The starting design is a nanobody (VHH) set against a bacterial bAvd-like domain-containing protein. Its CDR loops lie across the target's helices, while the end of CDR3 and the nearby framework meet the target's N-terminal segment.

Target sequence: MCAKVYPHQNFYAKSKQTAHDTPLFRATYKLYLAWYRHCQIIPKKDRFAIGQKTENLLLEIMTLVVAAYHTKDASRKREILFQINLKSESVKILFRLAKDVRAIEQQHYIDYESRLQEIGKMIGGWIRQTQSSSIG

Starting binder sequence: QVQLVESGGGMVQPGGSLRLSCAASGFTFSKADMSWVRRAPGKGPEWVSDILSFLSSTYYADSVKGRFTISRDNAKNTLYLQMNSLKPEDTALYYCVKEELDLFSIYSSWGQGTQVTVSS

This is the structural model for those sequences.
């Protein structure tokens, strides 16, 4: 039996499309939830350093995604997307550090890196979209 | 092609238990975040529970928290929902759902559903 494929909308409420309905926001939100839960079980010293910094960066990315969504000027939107990309690279470094100091296990690091790679593709796609519109 | 087949539904009395299963194929199950969604008669879809691929992190709607348990068996490509202390308001068609994120769009793949009916 084949699964039925549907566009994802707000299944639970009849509301208009928002910044929260973008793939980039959704992927970052899920990553934040995973990290938030993980921080409950890592060593206390790492929680207040690598843990907190990573959490704050993910929150900042989500805020910037909302700002980019609401920005109509392509050049300004691209500047925000570049900031998102820089913060995403910082999260990548922090995940690697968390693995290197053994605050998280290798298998968890691989999962986090995989999610960041997908997030990076979404950022890049969005940046290209703003450039294509400007060129046209 | 993504295939999701739910089973394990049926009729039960209030307070009873059921275990739903979802056999998955056509994708790497161990890397997928999975969900249960239900649709009661005359109502729209209602999210029930999520399980993420890493850490097997689980999340529940308030209406089912403490009564329902989502789980997965990656070796069997199977998603489960253990439903305890069932109430008449849990009566619904229960769907196994795989969310997919594209570059610009979110979409989901749904099974055909399995009926759960809770009545005296």

Residues are numbered sequentially along each chain, without an antibody numbering scheme. The binder's D33 forms salt bridges with target K30 and R115, and its E99 with target R26 and K30. CDR2 rests around target A34, R37 and Y112, and the binder's W110 pairs its backbone with that of target K4. All structures and binding outcomes here are computed, and none has been measured. Each step mutates the working design, the best binder up to that point.

## Step 1: S109W

In the binder's CDR3, S109 only grazes target K4 and V5. The takeaway for S109W is that predicted binding improves. The tryptophan packs against target F11, and its broad ring probably covers nonpolar surface that serine cannot reach. W109 joins the working design.

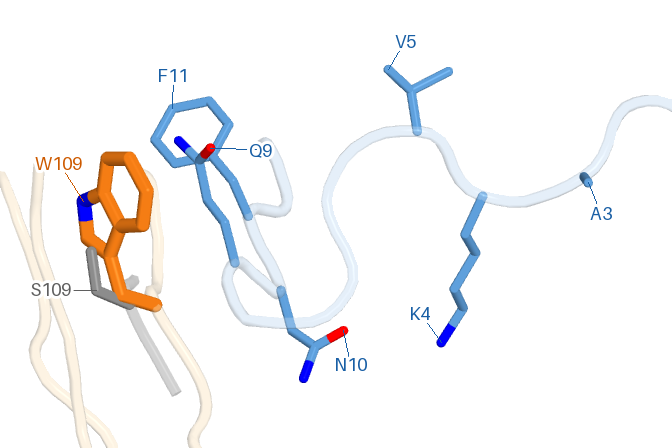
S109W near target K4, V5 and F11, with the old side chain gray, the new one orange and target residues blue. Each close-up shows one of several predicted models, with close polar atoms joined by dashes; the discussion ignores those that don't recur across predictions.

## Step 2: F54P, Y107S, W109S

The binder's F54, in CDR2, packs against target A34, H108, D111 and Y112. In CDR3, Y107 touches target F11 and A13, and W109 also meets F11. These mutations leave the predicted hold far looser than the working design's. No reliable placement emerges, so new contacts cannot be read. Removing three aromatic rings plausibly costs packing, though no single mutation can be blamed. None is kept.

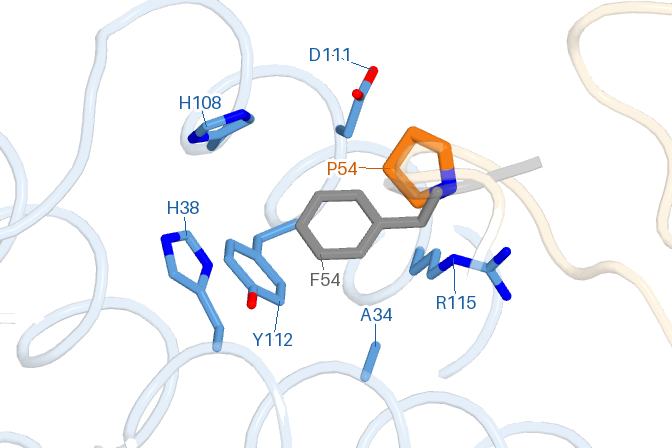
F54P laid onto the working design's pose, near target A34, H108, D111 and Y112.

## Step 3: S105P

Consider S105P, which replaces a CDR3 serine lightly touching target K16 and P23. It is predicted to worsen binding greatly, and the variant cannot be placed with confidence. Since serine contributes so little contact, the likelier cause is proline's restricted backbone, which may distort the loop. S105 stays.

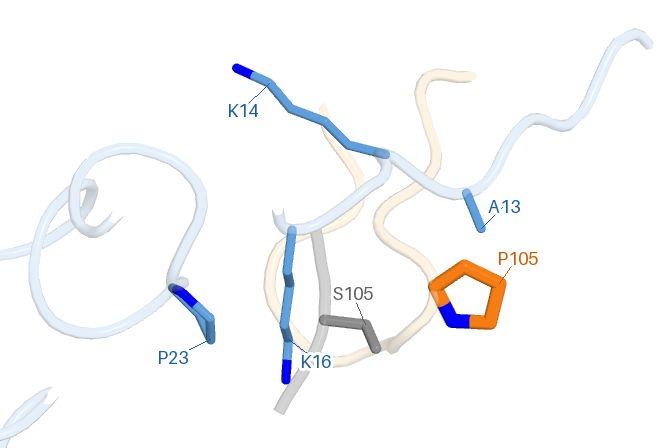
S105P laid onto the working design's pose, near target K16 and P23.

## Step 4: F54I

This mutation changes only the CDR2 ring lying against target A34, H108, D111 and Y112. F54I renders the modelled binder far stickier toward the target. Isoleucine trades target H108 for R115 and keeps the other neighbors. Elsewhere, binder Y107 gains target Y6 and Y12, and binder W109 gains target H8. A smaller, branched side chain may fit better between the helices and let the whole binder settle. I54 is carried forward.

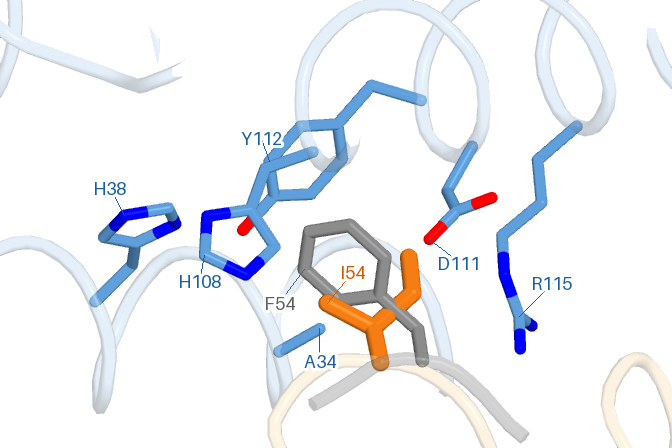
F54I among target A34, D111, Y112 and R115.

## Step 5: L52Q

L52, in CDR2, rests on target A34. Variant L52Q is predicted to roughly preserve affinity. Glutamine still touches A34 and adds a hydrogen bond to the backbone of target K30. However, binder D50 loses a salt bridge to target R26, and some CDR3 packing disappears, so gains and losses may cancel. The working design keeps L52.

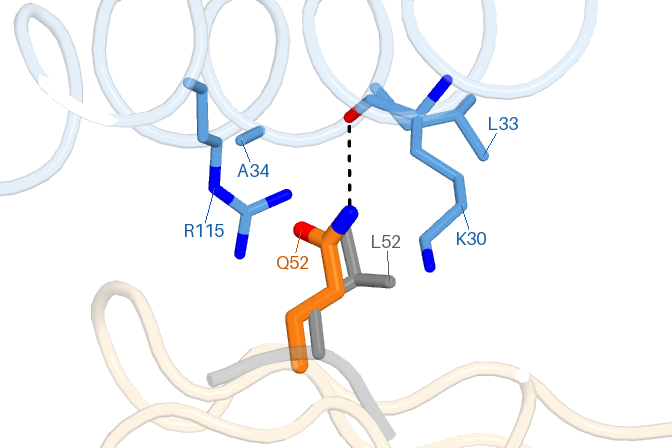
L52Q beside target K30, L33 and A34.

## Step 6: S57Y, S108Y, W109S

S57, in CDR2, brushes target R37. In CDR3, S108 shares a backbone hydrogen bond with target Y12, and W109 packs against target H8 and F11. The takeaway for this trio is that computed binding holds about steady.

The pose shifts, and Y57 covers target A34, R37 and H38. Y108 only skims target Q9 and Y12, while S109 has no lasting contact. Added CDR2 packing may offset the CDR3 losses. The working design is unchanged.

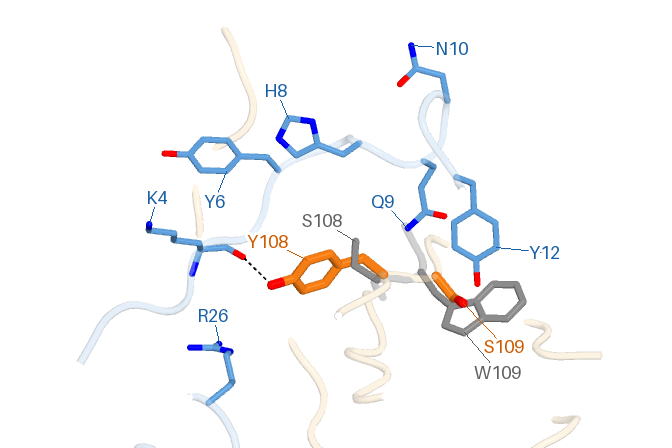
S108Y and W109S near target H8, Q9 and Y12.

## Step 7: L103G

L103, in CDR3, leans on target K121. L103G leaves the predicted hold about as it was. Glycine scarcely reaches target P23 and M122, the pose shifts, and binder D50 and Y107 lose contacts. The leucine side chain appears dispensable, although the contacts do not explain why these losses cost so little. L103 stays.

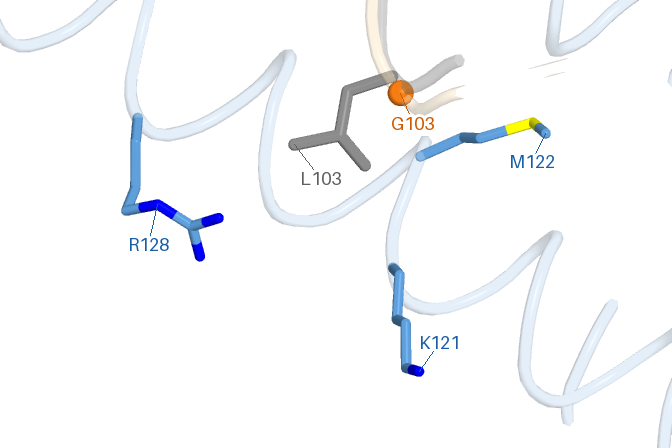
L103G near target K121, M122 and R128.

## Step 8: I54V, D102L, Y107L

The binder's I54 touches target A34, D111, Y112 and R115, and its D102 grazes target P23 and M122. Its Y107 hydrogen-bonds to target Y6 and packs against Y6, F11, Y12 and A13. Considered together, these mutations improve predicted binding.

In a shifted pose, V54 exchanges target R115 for H108, L102 remains peripheral, and L107 meets target V5. The framework gains packing, with V37 and W47 against target F11 and L4 against target A3. A smaller residue at 107 may make room for this, but its effect is not isolated. All three mutations enter the working design.

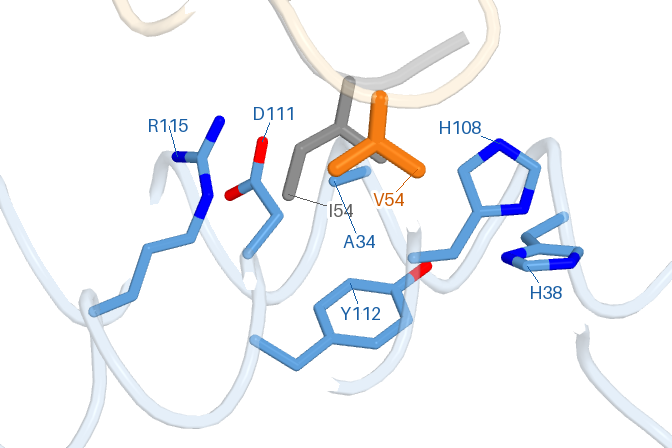
I54V among target A34, H108, D111 and Y112.

## Step 9: D50Y

D50, in CDR2, now makes only slight contact with target R26. D50Y is expected to render the binder far less sticky, and no dependable pose is found. A bulky ring may crowd the interface, and losing a negative charge near the target's arginine may also matter. D50 is retained.

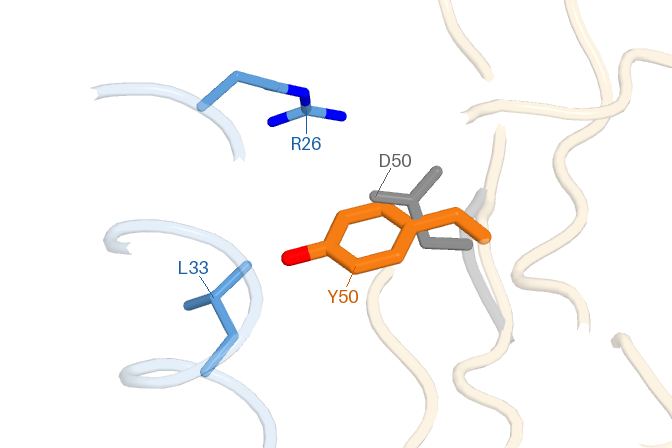
D50Y laid onto the working design's pose, near target R26 and L33.

## Step 10: V54P

The binder's V54 sits against target A34, H108, D111 and Y112. Variant V54P is computed to lower affinity. Proline keeps all these neighbors but A34. The pose shifts, and although binder S53 gains a backbone hydrogen bond to target R115, the framework packing added in step 8 is lost. Proline's rigidity probably changes how CDR2 seats the binder. V54 stays.

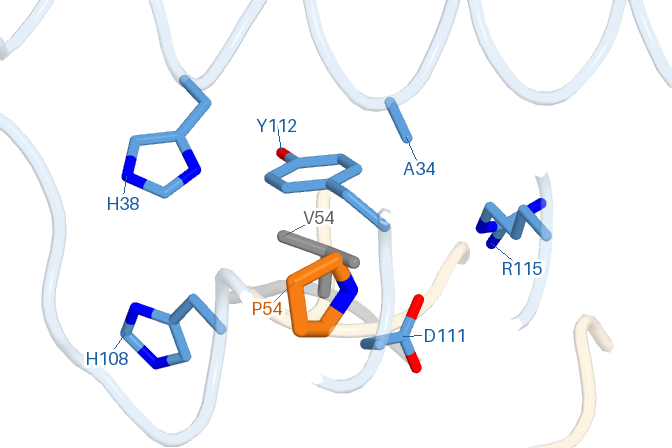
V54P among target A34, H108, D111 and Y112.

## Step 11: I106Y

I106, in CDR3, pairs its backbone with target H8 and packs against H8, T22, P23 and R26. For I106Y, the takeaway is that predicted binding changes little. Tyrosine lies against target Y6, D21 and R26, while binder W47 and E99 lose contacts. The ring seems to supply alternative packing of similar value. The working design keeps I106.

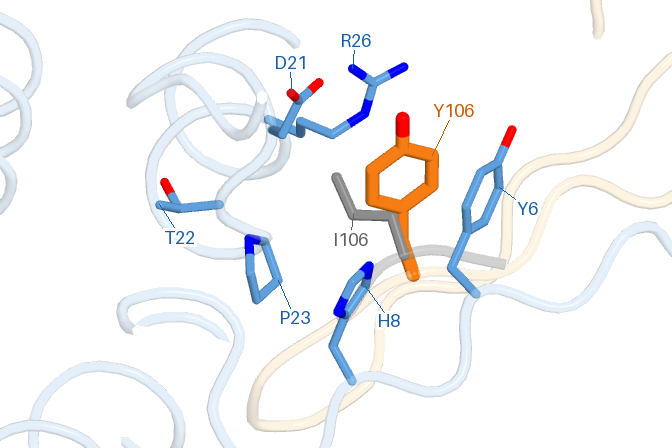
I106Y near target Y6, H8, D21 and R26.

## Step 12: S57E

S57, in CDR2, now packs against target R37. S57E leaves the modelled hold far looser than the working design's, even though glutamate forms a salt bridge with R37. The pose shifts, and while binder W110 gains target H8, binder L4 loses target A3 and binder W47 loses target F11 and Y12. The new charge pair apparently cannot repay the disturbed framework packing. S57 stays.

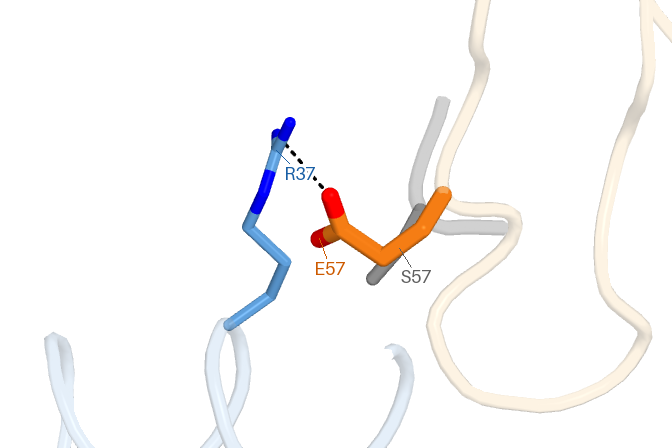
S57E beside target R37.

## Step 13: T58W, L101V, S108L

T58, in CDR2, makes a backbone hydrogen bond to target R37. In CDR3, L101 packs against target R26, A27 and M122, and S108 pairs with the backbone of target Y6. Taken together, these mutations sharply worsen predicted binding.

W58 keeps its bond and adds packing on R37, but V101 touches only target P23 and M122, and L108 loses the backbone pairing. Some framework packing also goes. The CDR3 losses are plausible causes, though the three effects cannot be separated. None is carried forward.

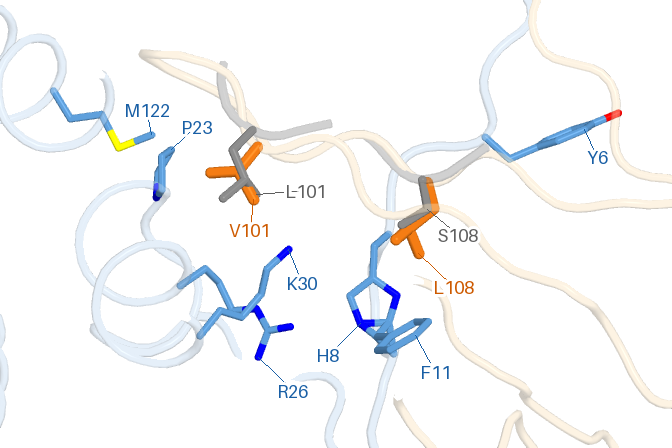
L101V and S108L near target Y6, P23, R26 and M122.

## Step 14: S53T

S53, in CDR2, hydrogen-bonds to target D111 and R115. In the prediction, S53T makes the binder about as sticky as before. Threonine keeps both bonds, suggesting that the hydroxyl does the work and the extra methyl group is simply tolerated. S53 remains.

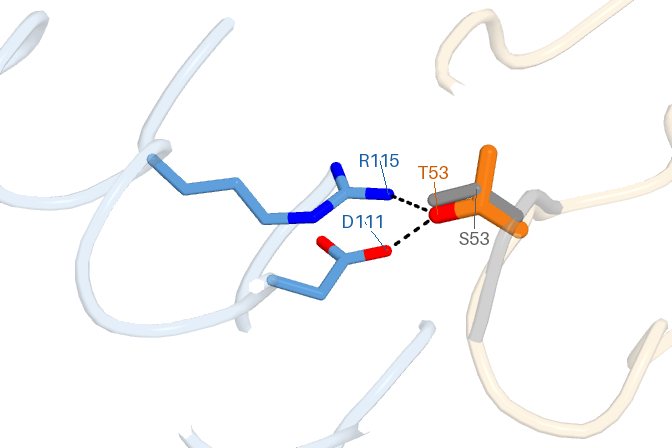
S53T beside target D111 and R115.

## Step 15: I106D

The binder's I106 lies against target H8, T22, P23 and R26, with a backbone bond to H8. Variant I106D is predicted to lower affinity greatly. Aspartate forms a salt bridge with target R26 but sits close to the like charge of target D21, and framework packing on target A3 and F11 is reduced. Since tyrosine is tolerated here, repulsion and lost nonpolar bulk are the likely causes. I106 stays.

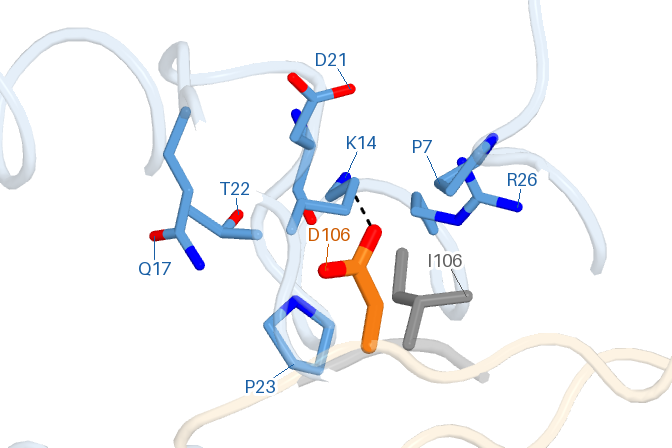
I106D near target D21, T22, P23 and R26.

## Step 16: V54H, S57W, S108Q

The binder's V54 touches target A34, H108, D111 and Y112, its S57 meets target R37, and its S108 pairs with target Y6. The takeaway here is that computed binding deteriorates.

H54 adds hydrogen bonds to target H38, D111 and Y112, and W57 spreads over target A34, R37, H38 and I41. Yet the pose shifts, Q108 lacks the backbone pairing, and framework contacts are lost. These losses may outweigh the richer CDR2 contacts. The set is not kept.

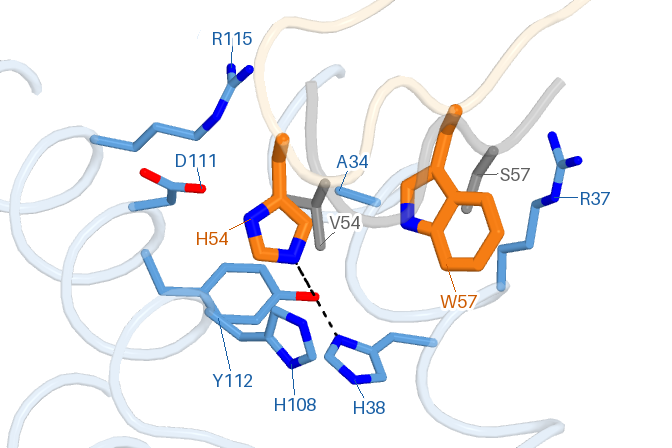
V54H and S57W near target R37, H38, D111 and Y112.

## Step 17: L52I, S53T, S105T

The binder's L52 packs against target L33 and A34, its S53 bonds to target D111 and R115, and its S105 brushes target P23. These mutations leave the predicted hold much as it was. Both threonines reproduce the serines' contacts, while I52 keeps only A34. Binder V37 and W47 lose target F11, so those contacts alone seem not to decide the outcome. The working design stands.

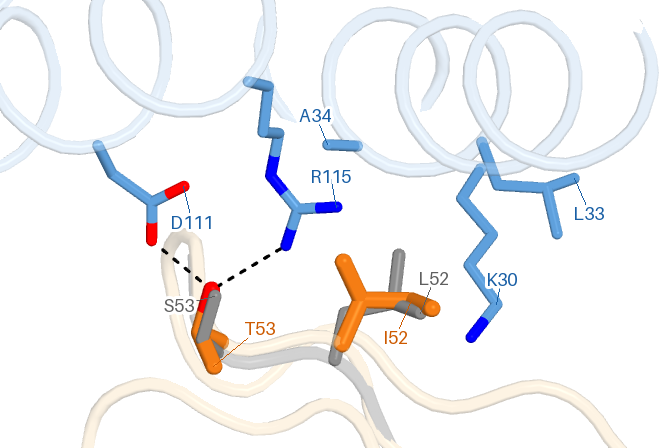
L52I and S53T near target L33, A34, D111 and R115.

## What the target favors

The best design of the series is the one from step 8. It differs from the start by F54V, D102L, Y107L and S109W, is predicted to bind far better, and has a confidently modelled interface.

Final binder sequence: QVQLVESGGGMVQPGGSLRLSCAASGFTFSKADMSWVRRAPGKGPEWVSDILSVLSSTYYADSVKGRFTISRDNAKNTLYLQMNSLKPEDTALYYCVKEELLLFSILSWWGQGTQVTVSS

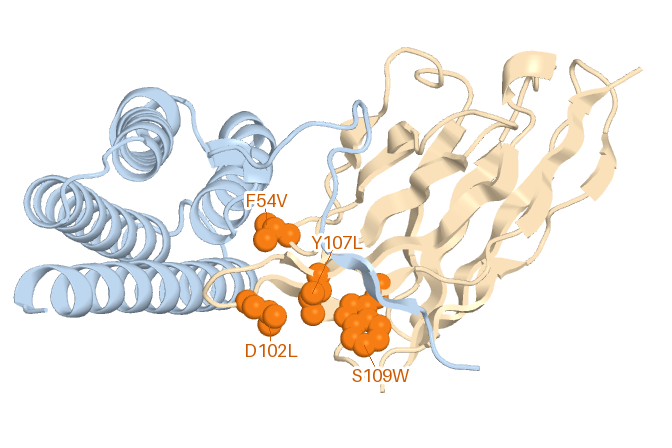
The whole final complex, with the target pale blue, the binder pale orange and side chains that differ from the start as orange spheres.

On the target's helices, the predictions favor a compact, branched, nonpolar side chain at binder position 54, against target A34 and Y112. Isoleucine has direct support, and valine has support as part of a combination. Serine or threonine at 53 supplies a hydroxyl for target D111 and R115. The binder's acidic D33 and E99 pair with the target's basic R26, K30 and R115, although neither is varied here.

In CDR3, the favored design has leucine at 101 and a substantial uncharged side chain at 106, where isoleucine and tyrosine both serve. Along the target's N-terminal strand, binder S108 and W110 provide backbone pairing, while L107, W109 and the framework cover target A3, V5 and F11.

The predictions disfavor proline at binder positions 54 and 105, tyrosine at 50, glutamate at 57 and aspartate at 106. A new salt bridge or hydrogen bond does not by itself improve predicted binding, so each mutation is best judged by how the whole binder sits on both the helices and the strand.